# Editing a nanobody against a DUF2019 domain-containing protein

The target is a DUF2019 domain-containing protein from an unclassified Rhodoblastus, and the sequence used may represent one domain of it. The site is mostly helical, bordered by loop residues, and mixes aromatic and aliphatic side chains with charged ones.

Target sequence: MVIKWSQLVIPDLVQEFKQSAMTYYSACDDENFRKQKVKVKHTNKIIEALDCFGAEGRLALVPLLDDPDQGIRVVAAAFLLKRFPEQAIAALEEVRKGPTYFPRMDAWSFLDSYAKGKWCR

The binder is a nanobody (VHH) of 113 residues.

Starting sequence: QVQLVESGGGLVQPGRSLRLSCAASGYISRINGMAWYRQAPGKQRELVASILAFGFIDYADSVKGRFTISRDNGKNTVYLQMNSLKPEDTAVYYCNVIPGDYWGQGTQVTVSS

Predicted complex (target, then binder):
């Protein structure tokens, strides 16, 4: 079954975003590179669909910066860095200090890259 | 630790293309982020392109539209496709892992008529 992301409303897109982020990091732990690629594609399609709602779409991800799952926090923060940099940086710093390897390493790389360049998304 | 090997540099005429590769090896199951830097004689090393998780890509303004960064996680390799090369692109190109500050040896790119 093919999900039509553009037909989902914001709350459904946020739920799909959370599921995609969790599955991505599970795929990292399993060294399942195909699943990682699929979930990157899904996450980006979800973001495109959220952006069709204007600023309210990205704003709906802000509560995810406090999600108990480190994977959800780090991915949400990455897509909020440009628009909500103070809140996203705070979440990334917290994840970078956390126990879970792949979310911590991604948080570190996002912070390092943000400090060195422009964040375009 | 991670070892990085750049390849694909060379001498080319203006307007031509080169494709750089950076292969990572060592105790790593996934590279979290990669960047290409370049250093021309007498200049500071500058960011050319970076690629992070979820397709977060950045380019220096001077190469935007001409260079493309891509990656193959299954091969732990990142690529820099350099089109429409100009003499000012002449430099040693280095790949760098993000985070962890691991660097390759560099590969020379020379664009000259």

Numbering is sequential along each chain and follows no antibody scheme. All structures and binding outcomes described here come from computational prediction, without experimental measurement.

## Trial 1: R30Y and F56V

Binder R30, in CDR1, forms a salt bridge with target D106, hydrogen-bonds to Y24 and contacts F102. Binder F56, in CDR2, lies against target A78, F79, F110, W119 and R121. Versus the starting design, the R30Y/F56V variant is predicted to be a far weaker binder.

Y30 contacts target Q36 and F102 but loses the polar links, while V56 reaches only W119 and R121. Lost charge pairing and lost hydrophobic packing could both contribute.

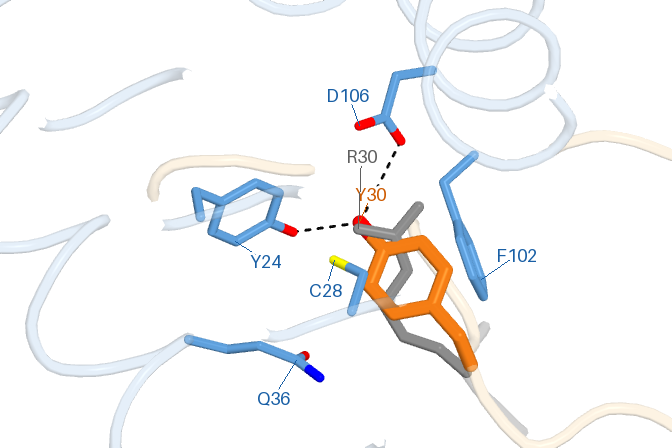
R30Y near target Y24, Q36, F102 and D106, with the old side chain gray, the new one orange and target residues blue. Here and below, any dashes link polar atoms that lie close in one sampled model; a bond that most other predictions lack is treated as absent in the text.

## Trial 2: D58N and I98V

Binder D58 (CDR2) rests against target K118, and binder I98 (CDR3) against S109 and D112. According to the prediction, D58N with I98V leaves the binder about as good at holding the target.

N58 adds a hydrogen bond to target S113, while the shorter V98 only grazes its neighbors. The effects may be small or may cancel. The starting design stays.

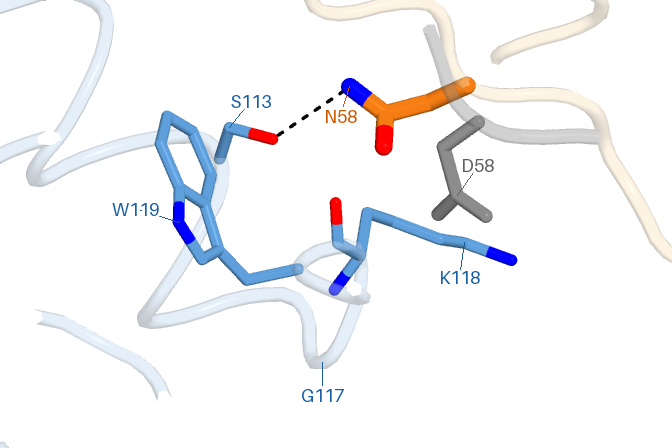
D58N beside target S113, G117, K118 and W119.

## Trial 3: G55D

Binder G55, in CDR2, makes only marginal contact with target V40 and R121. In the model, G55D favors binding and is carried forward.

D55 now sits against target V40. That contact hardly explains a benefit from a charged residue, although replacing glycine may steady the loop.

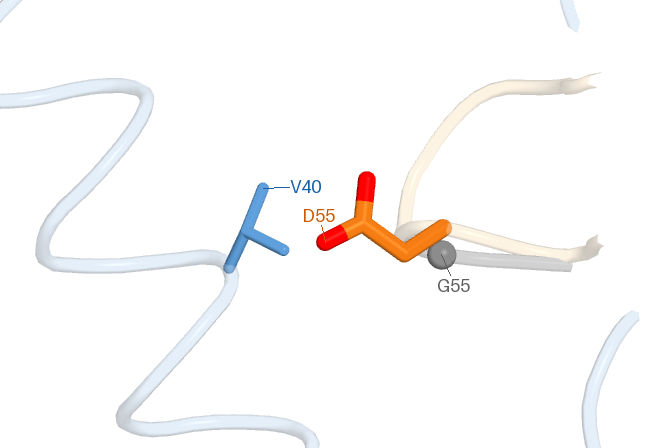
G55D next to target V40.

## Trial 4: F56H and I98V

Binder F56 occupies the largely hydrophobic patch around target F79 and F110, and binder I98 touches S109. Versus the best design so far, the F56H/I98V variant is expected to bind far more weakly.

H56 loses target A78, F79 and F110, and V98 makes only glancing contacts. Because I98V was tolerated alongside D58N, the smaller, more polar ring at 56 is the likelier cause.

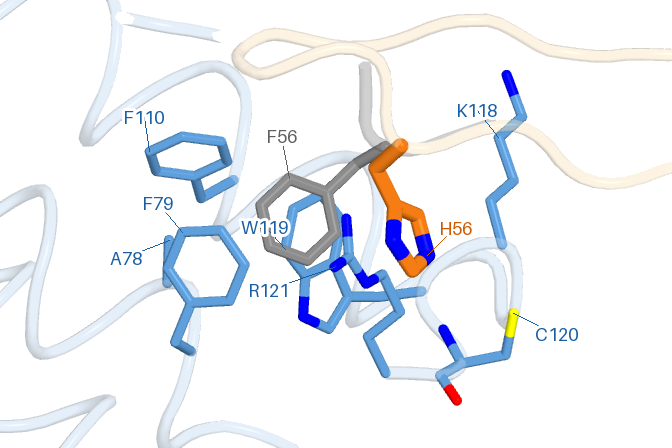
F56H among target A78, F79, F110, W119 and R121.

## Trial 5: L52W and F54Y

In CDR2, binder L52 contacts target S109, F110 and W119. Binder F54 nestles among target Y24, V40, T43, V75 and F79, its backbone hydrogen-bonding to N44 and R121. According to the prediction, L52W with F54Y makes the binder much worse at holding the target.

W52 lies against target S113 and K118 instead, Y54 loses Y24, F79 and R121, and binder F56 loses part of its packing. The larger side chains probably keep the loop from seating fully.

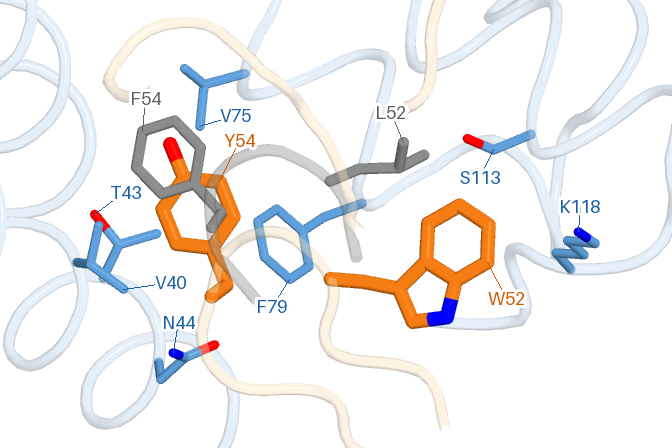
F54Y and L52W with target V40, T43, V75, F79, S113 and K118.

## Trial 6: F56V and I98K

Binder F56 spans the patch from target A78 to W119, while binder I98 touches S109. Together, F56V and I98K are computed to strongly disfavor binding.

V56 again keeps only target W119 and R121. K98 forms a salt bridge with target D112 but approaches the like-charged K116, so it may offer little compensation for the missing ring.

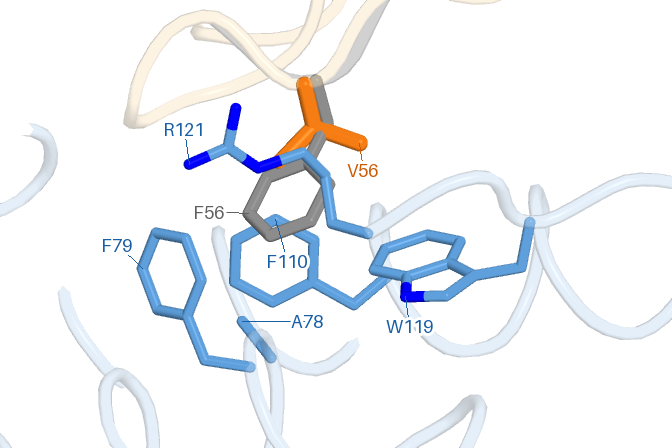
F56V facing target A78, F79, F110, W119 and R121.

## Trial 7: L52Y and A53H

Binder L52 and its CDR2 neighbor A53 both contact target F110. Versus the best design so far, the L52Y/A53H variant is predicted to be much the weaker binder.

H53 hydrogen-bonds to target Y24 and D106, but Y52 shifts to S113 and K118, as tryptophan did. The repeated shift suggests that large rings fit poorly at 52, though crowding by histidine may also contribute.

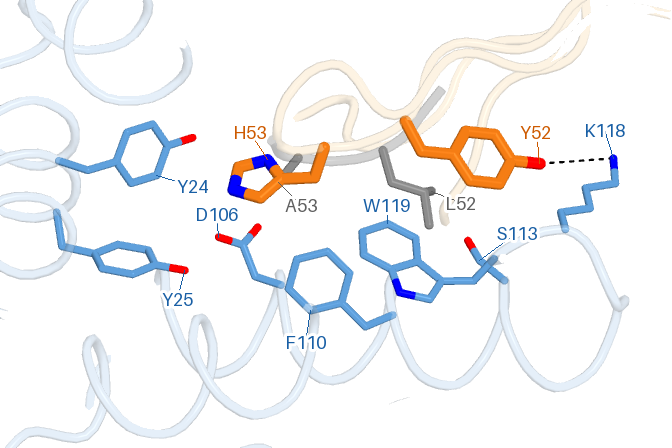
A53H and L52Y near target Y24, D106, F110, S113 and K118.

## Trial 8: F56Y and P99T

Binder F56 includes target F79 among its partners, and binder P99, in CDR3, rests on W108 and S109. According to the prediction, F56Y with P99T makes the binder worse at holding the target.

Y56 hydrogen-bonds to the backbone of target A78 but loses F79, while T99 keeps proline's contacts. The hydroxyl may displace the ring, or losing proline may loosen CDR3.

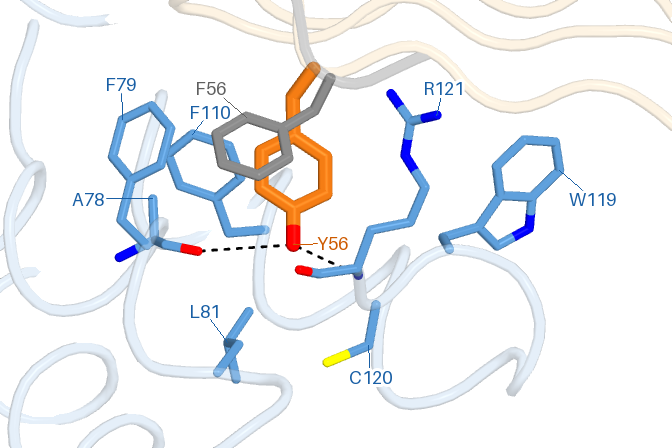
F56Y with target A78, F79, F110, W119 and R121.

## Trial 9: P99I

Here binder P99, against target W108 and S109, changes alone. P99I has a roughly neutral influence on modelled binding and is not adopted.

I99 touches the same residues, suggesting that another nonpolar side chain can substitute for proline.

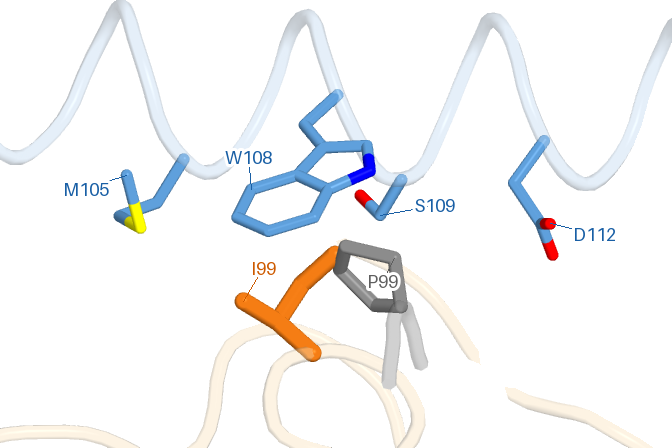
P99I beside target M105, W108, S109 and D112.

## Trial 10: F54L

Binder F54 fills the pocket lined by target Y24, V40, T43, V75 and F79. Versus the best design so far, the F54L variant is expected to be the weaker binder.

L54 retains only target Y24 and V75, and the backbone hydrogen bonds disappear. Hydrophobicity alone seems insufficient without the ring's size and flat shape.

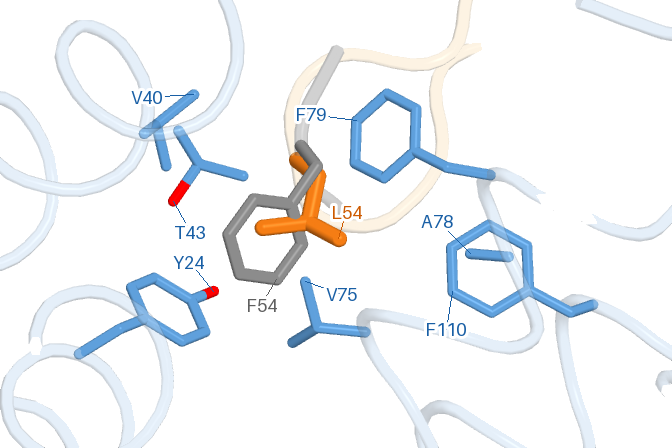
F54L among target Y24, V40, T43, V75 and F79.

## Trial 11: F54P

Besides filling its pocket, binder F54 bonds through its backbone to target N44 and R121. According to the prediction, F54P makes the binder far worse at holding the target.

The model cannot place this variant reliably, so its contacts are unknown. Proline removes both the aromatic ring and the backbone NH, and may distort the loop.

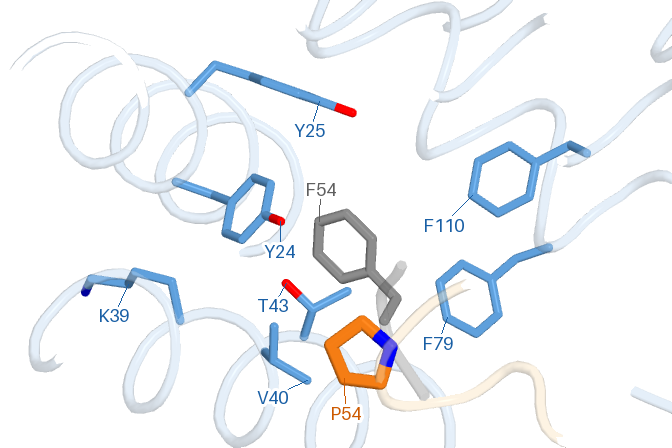
F54P laid onto the earlier design's pose, near target Y24, V40, T43 and F79.

## Trial 12: S29E and N32S

In CDR1, binder S29 skims target Y101 and F102, and binder N32 contacts M105. In the model, S29E with N32S favors binding, and both edits join G55D.

E29 lies against target Y101 and F102. S32 keeps M105 and hydrogen-bonds to its backbone, D106 and S109. A small hydroxyl plausibly suits this polar stretch of helix, but the longer E29 may contribute too.

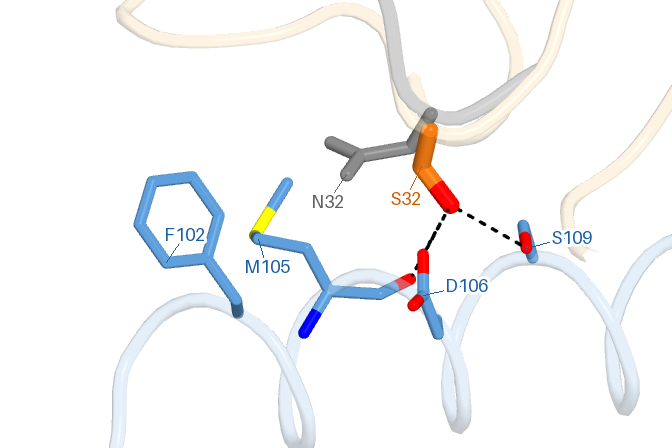
N32S with target F102, M105, D106 and S109.

## Trial 13: R30A and F56W

Binder R30 engages target Y24, C28, F102 and D106, and binder F56 covers the patch around F110. Versus the best design so far, the R30A/F56W variant is predicted to be a far weaker binder.

W56 keeps all of phenylalanine's partners, whereas A30 loses the salt bridge and hydrogen bond and is nearly out of contact. This points toward the missing arginine, without ruling out a cost from tryptophan's bulk.

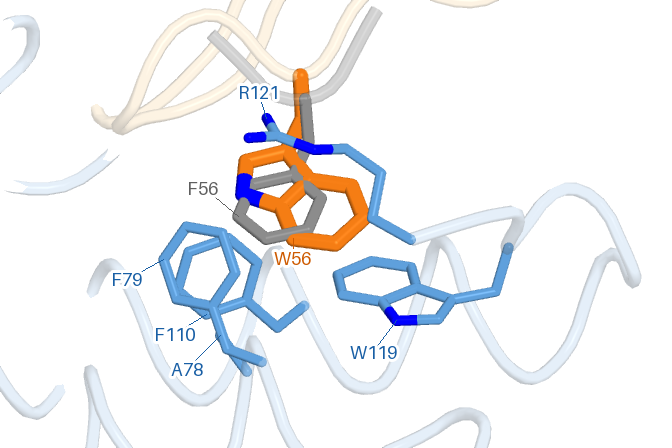
F56W against target A78, F79, F110, W119 and R121.

## Trial 14: D58R and G100L

Binder D58 now only brushes target K118, and binder G100, in CDR3, scarcely reaches W108. According to the prediction, D58R with G100L makes the binder better at holding the target. Both edits are kept.

R58 hydrogen-bonds to the side chain of target S113 and the backbones of S113, G117 and K118. L100 covers target M105 and W108. Arginine's long donor side chain suits exposed backbone carbonyls and leucine suits a nonpolar surface, so either could supply the gain.

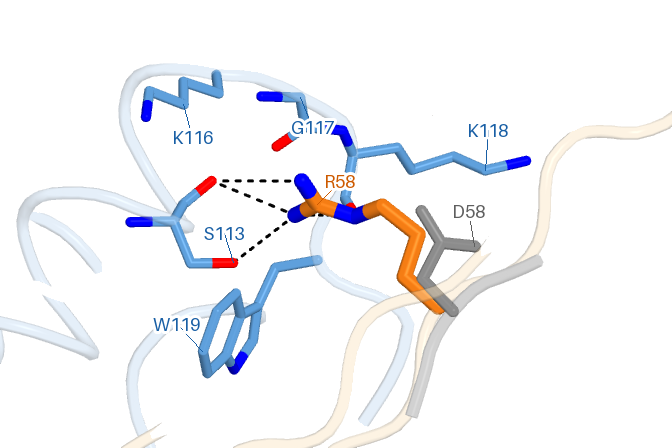
D58R near target S113, K116, G117, K118 and W119.

## Trial 15: S32R and F56I

Binder S32 hydrogen-bonds to target D106 and S109, while binder F56 holds its hydrophobic patch. The combination of S32R and F56I is computed to disfavor binding.

R32 pairs with target D106 and bonds to Y24, but binder R30 loses its own bond to Y24, suggesting competition between the arginines. I56 also gives up target A78 and F79.

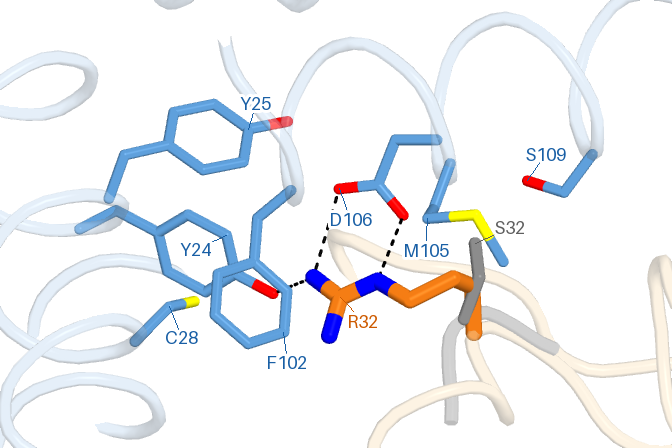
S32R among target Y24, F102, M105, D106 and S109.

## Trial 16: R30E and L52N

Binder R30 pairs with target D106, and binder L52 contacts S109, F110 and W119. Versus the best design so far, the R30E/L52N variant is expected to bind far more weakly.

No dependable bound arrangement emerges. Glutamate could repel target D106, and asparagine is probably a poor partner for the aromatic surface.

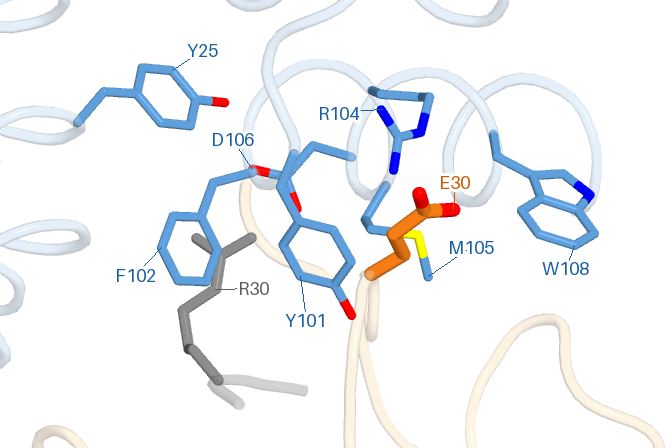
R30E laid onto the earlier design's pose, near target Y101, F102, M105 and D106.

## Trial 17: S32A and P99E

Binder S32 bonds to target D106 and S109, and binder P99 rests on M105, W108 and S109. According to the prediction, S32A with P99E makes the binder worse at holding the target.

A32 lacks the hydrogen bonds, E99 keeps only target M105, and binder L100 loses M105 and W108. The missing hydroxyl and a charge that unsettles CDR3 are both plausible causes.

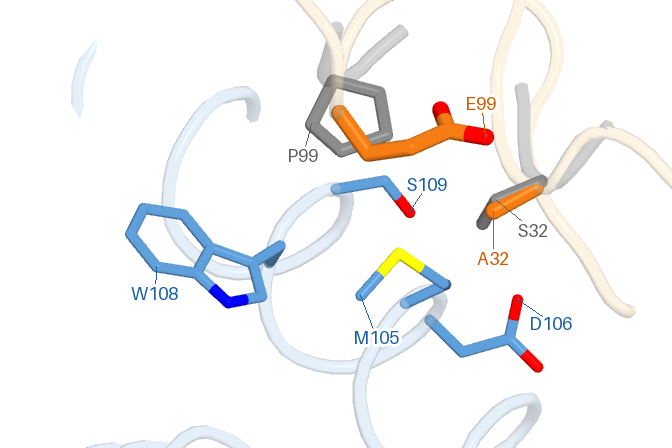
S32A and P99E with target M105, D106, W108 and S109.

## Trial 18: A53V

Binder A53 is now only loosely in contact with target Y24, D106 and F110. A53V has an approximately neutral influence on predicted binding and is not retained.

V53 presses against target D106 and F110, while binder R30 loses C28. These small changes may offset each other.

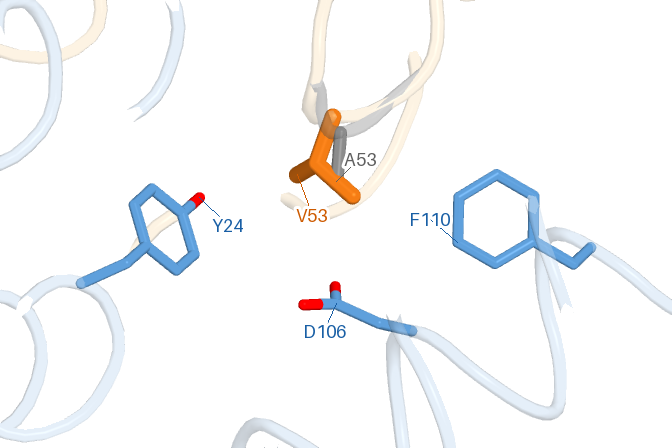
A53V next to target Y24, D106 and F110.

## The final design

The best design overall comes from trial 14 and carries S29E, N32S, G55D, D58R and G100L. It is predicted to bind far better than the starting design, with a confidently modelled interface.

Final sequence: QVQLVESGGGLVQPGRSLRLSCAASGYIERISGMAWYRQAPGKQRELVASILAFDFIRYADSVKGRFTISRDNGKNTVYLQMNSLKPEDTAVYYCNVIPLDYWGQGTQVTVSS

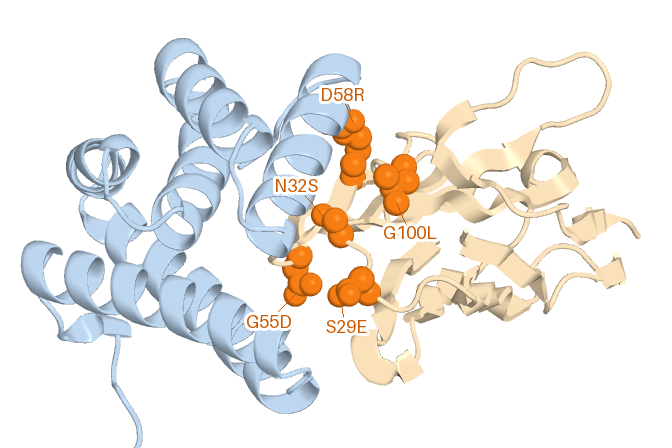
The whole final complex, with the target pale blue, the binder pale orange and side chains that differ from the start as orange spheres.

## What the target wants from a binder

The predictions favor a hydrophobic CDR2 core. Binder F54 fills the pocket around target Y24, V40 and V75, binder F56 covers A78, F79, F110 and W119, and binder L52 fits beside F110. Only position 54 is tested alone, but every variant that replaces any of these residues fares worse.

Around that core, the predictions favor arginine at binder position 30 for target D106 and Y24, a small hydroxyl at 32, a long hydrogen-bond donor at 58, and nonpolar residues at 99 and 100 over target M105 and W108. Aspartate at 55 helps for unclear reasons. The gains involving binder E29, S32, R58 and L100 come from paired edits, so their individual shares are unknown.

The same predictions argue against leucine or proline at binder position 54, smaller or more polar residues at 56, large rings at 52, and losing the positive charge at 30. New hydrogen bonds or salt bridges do not appear to make up for disturbing the core.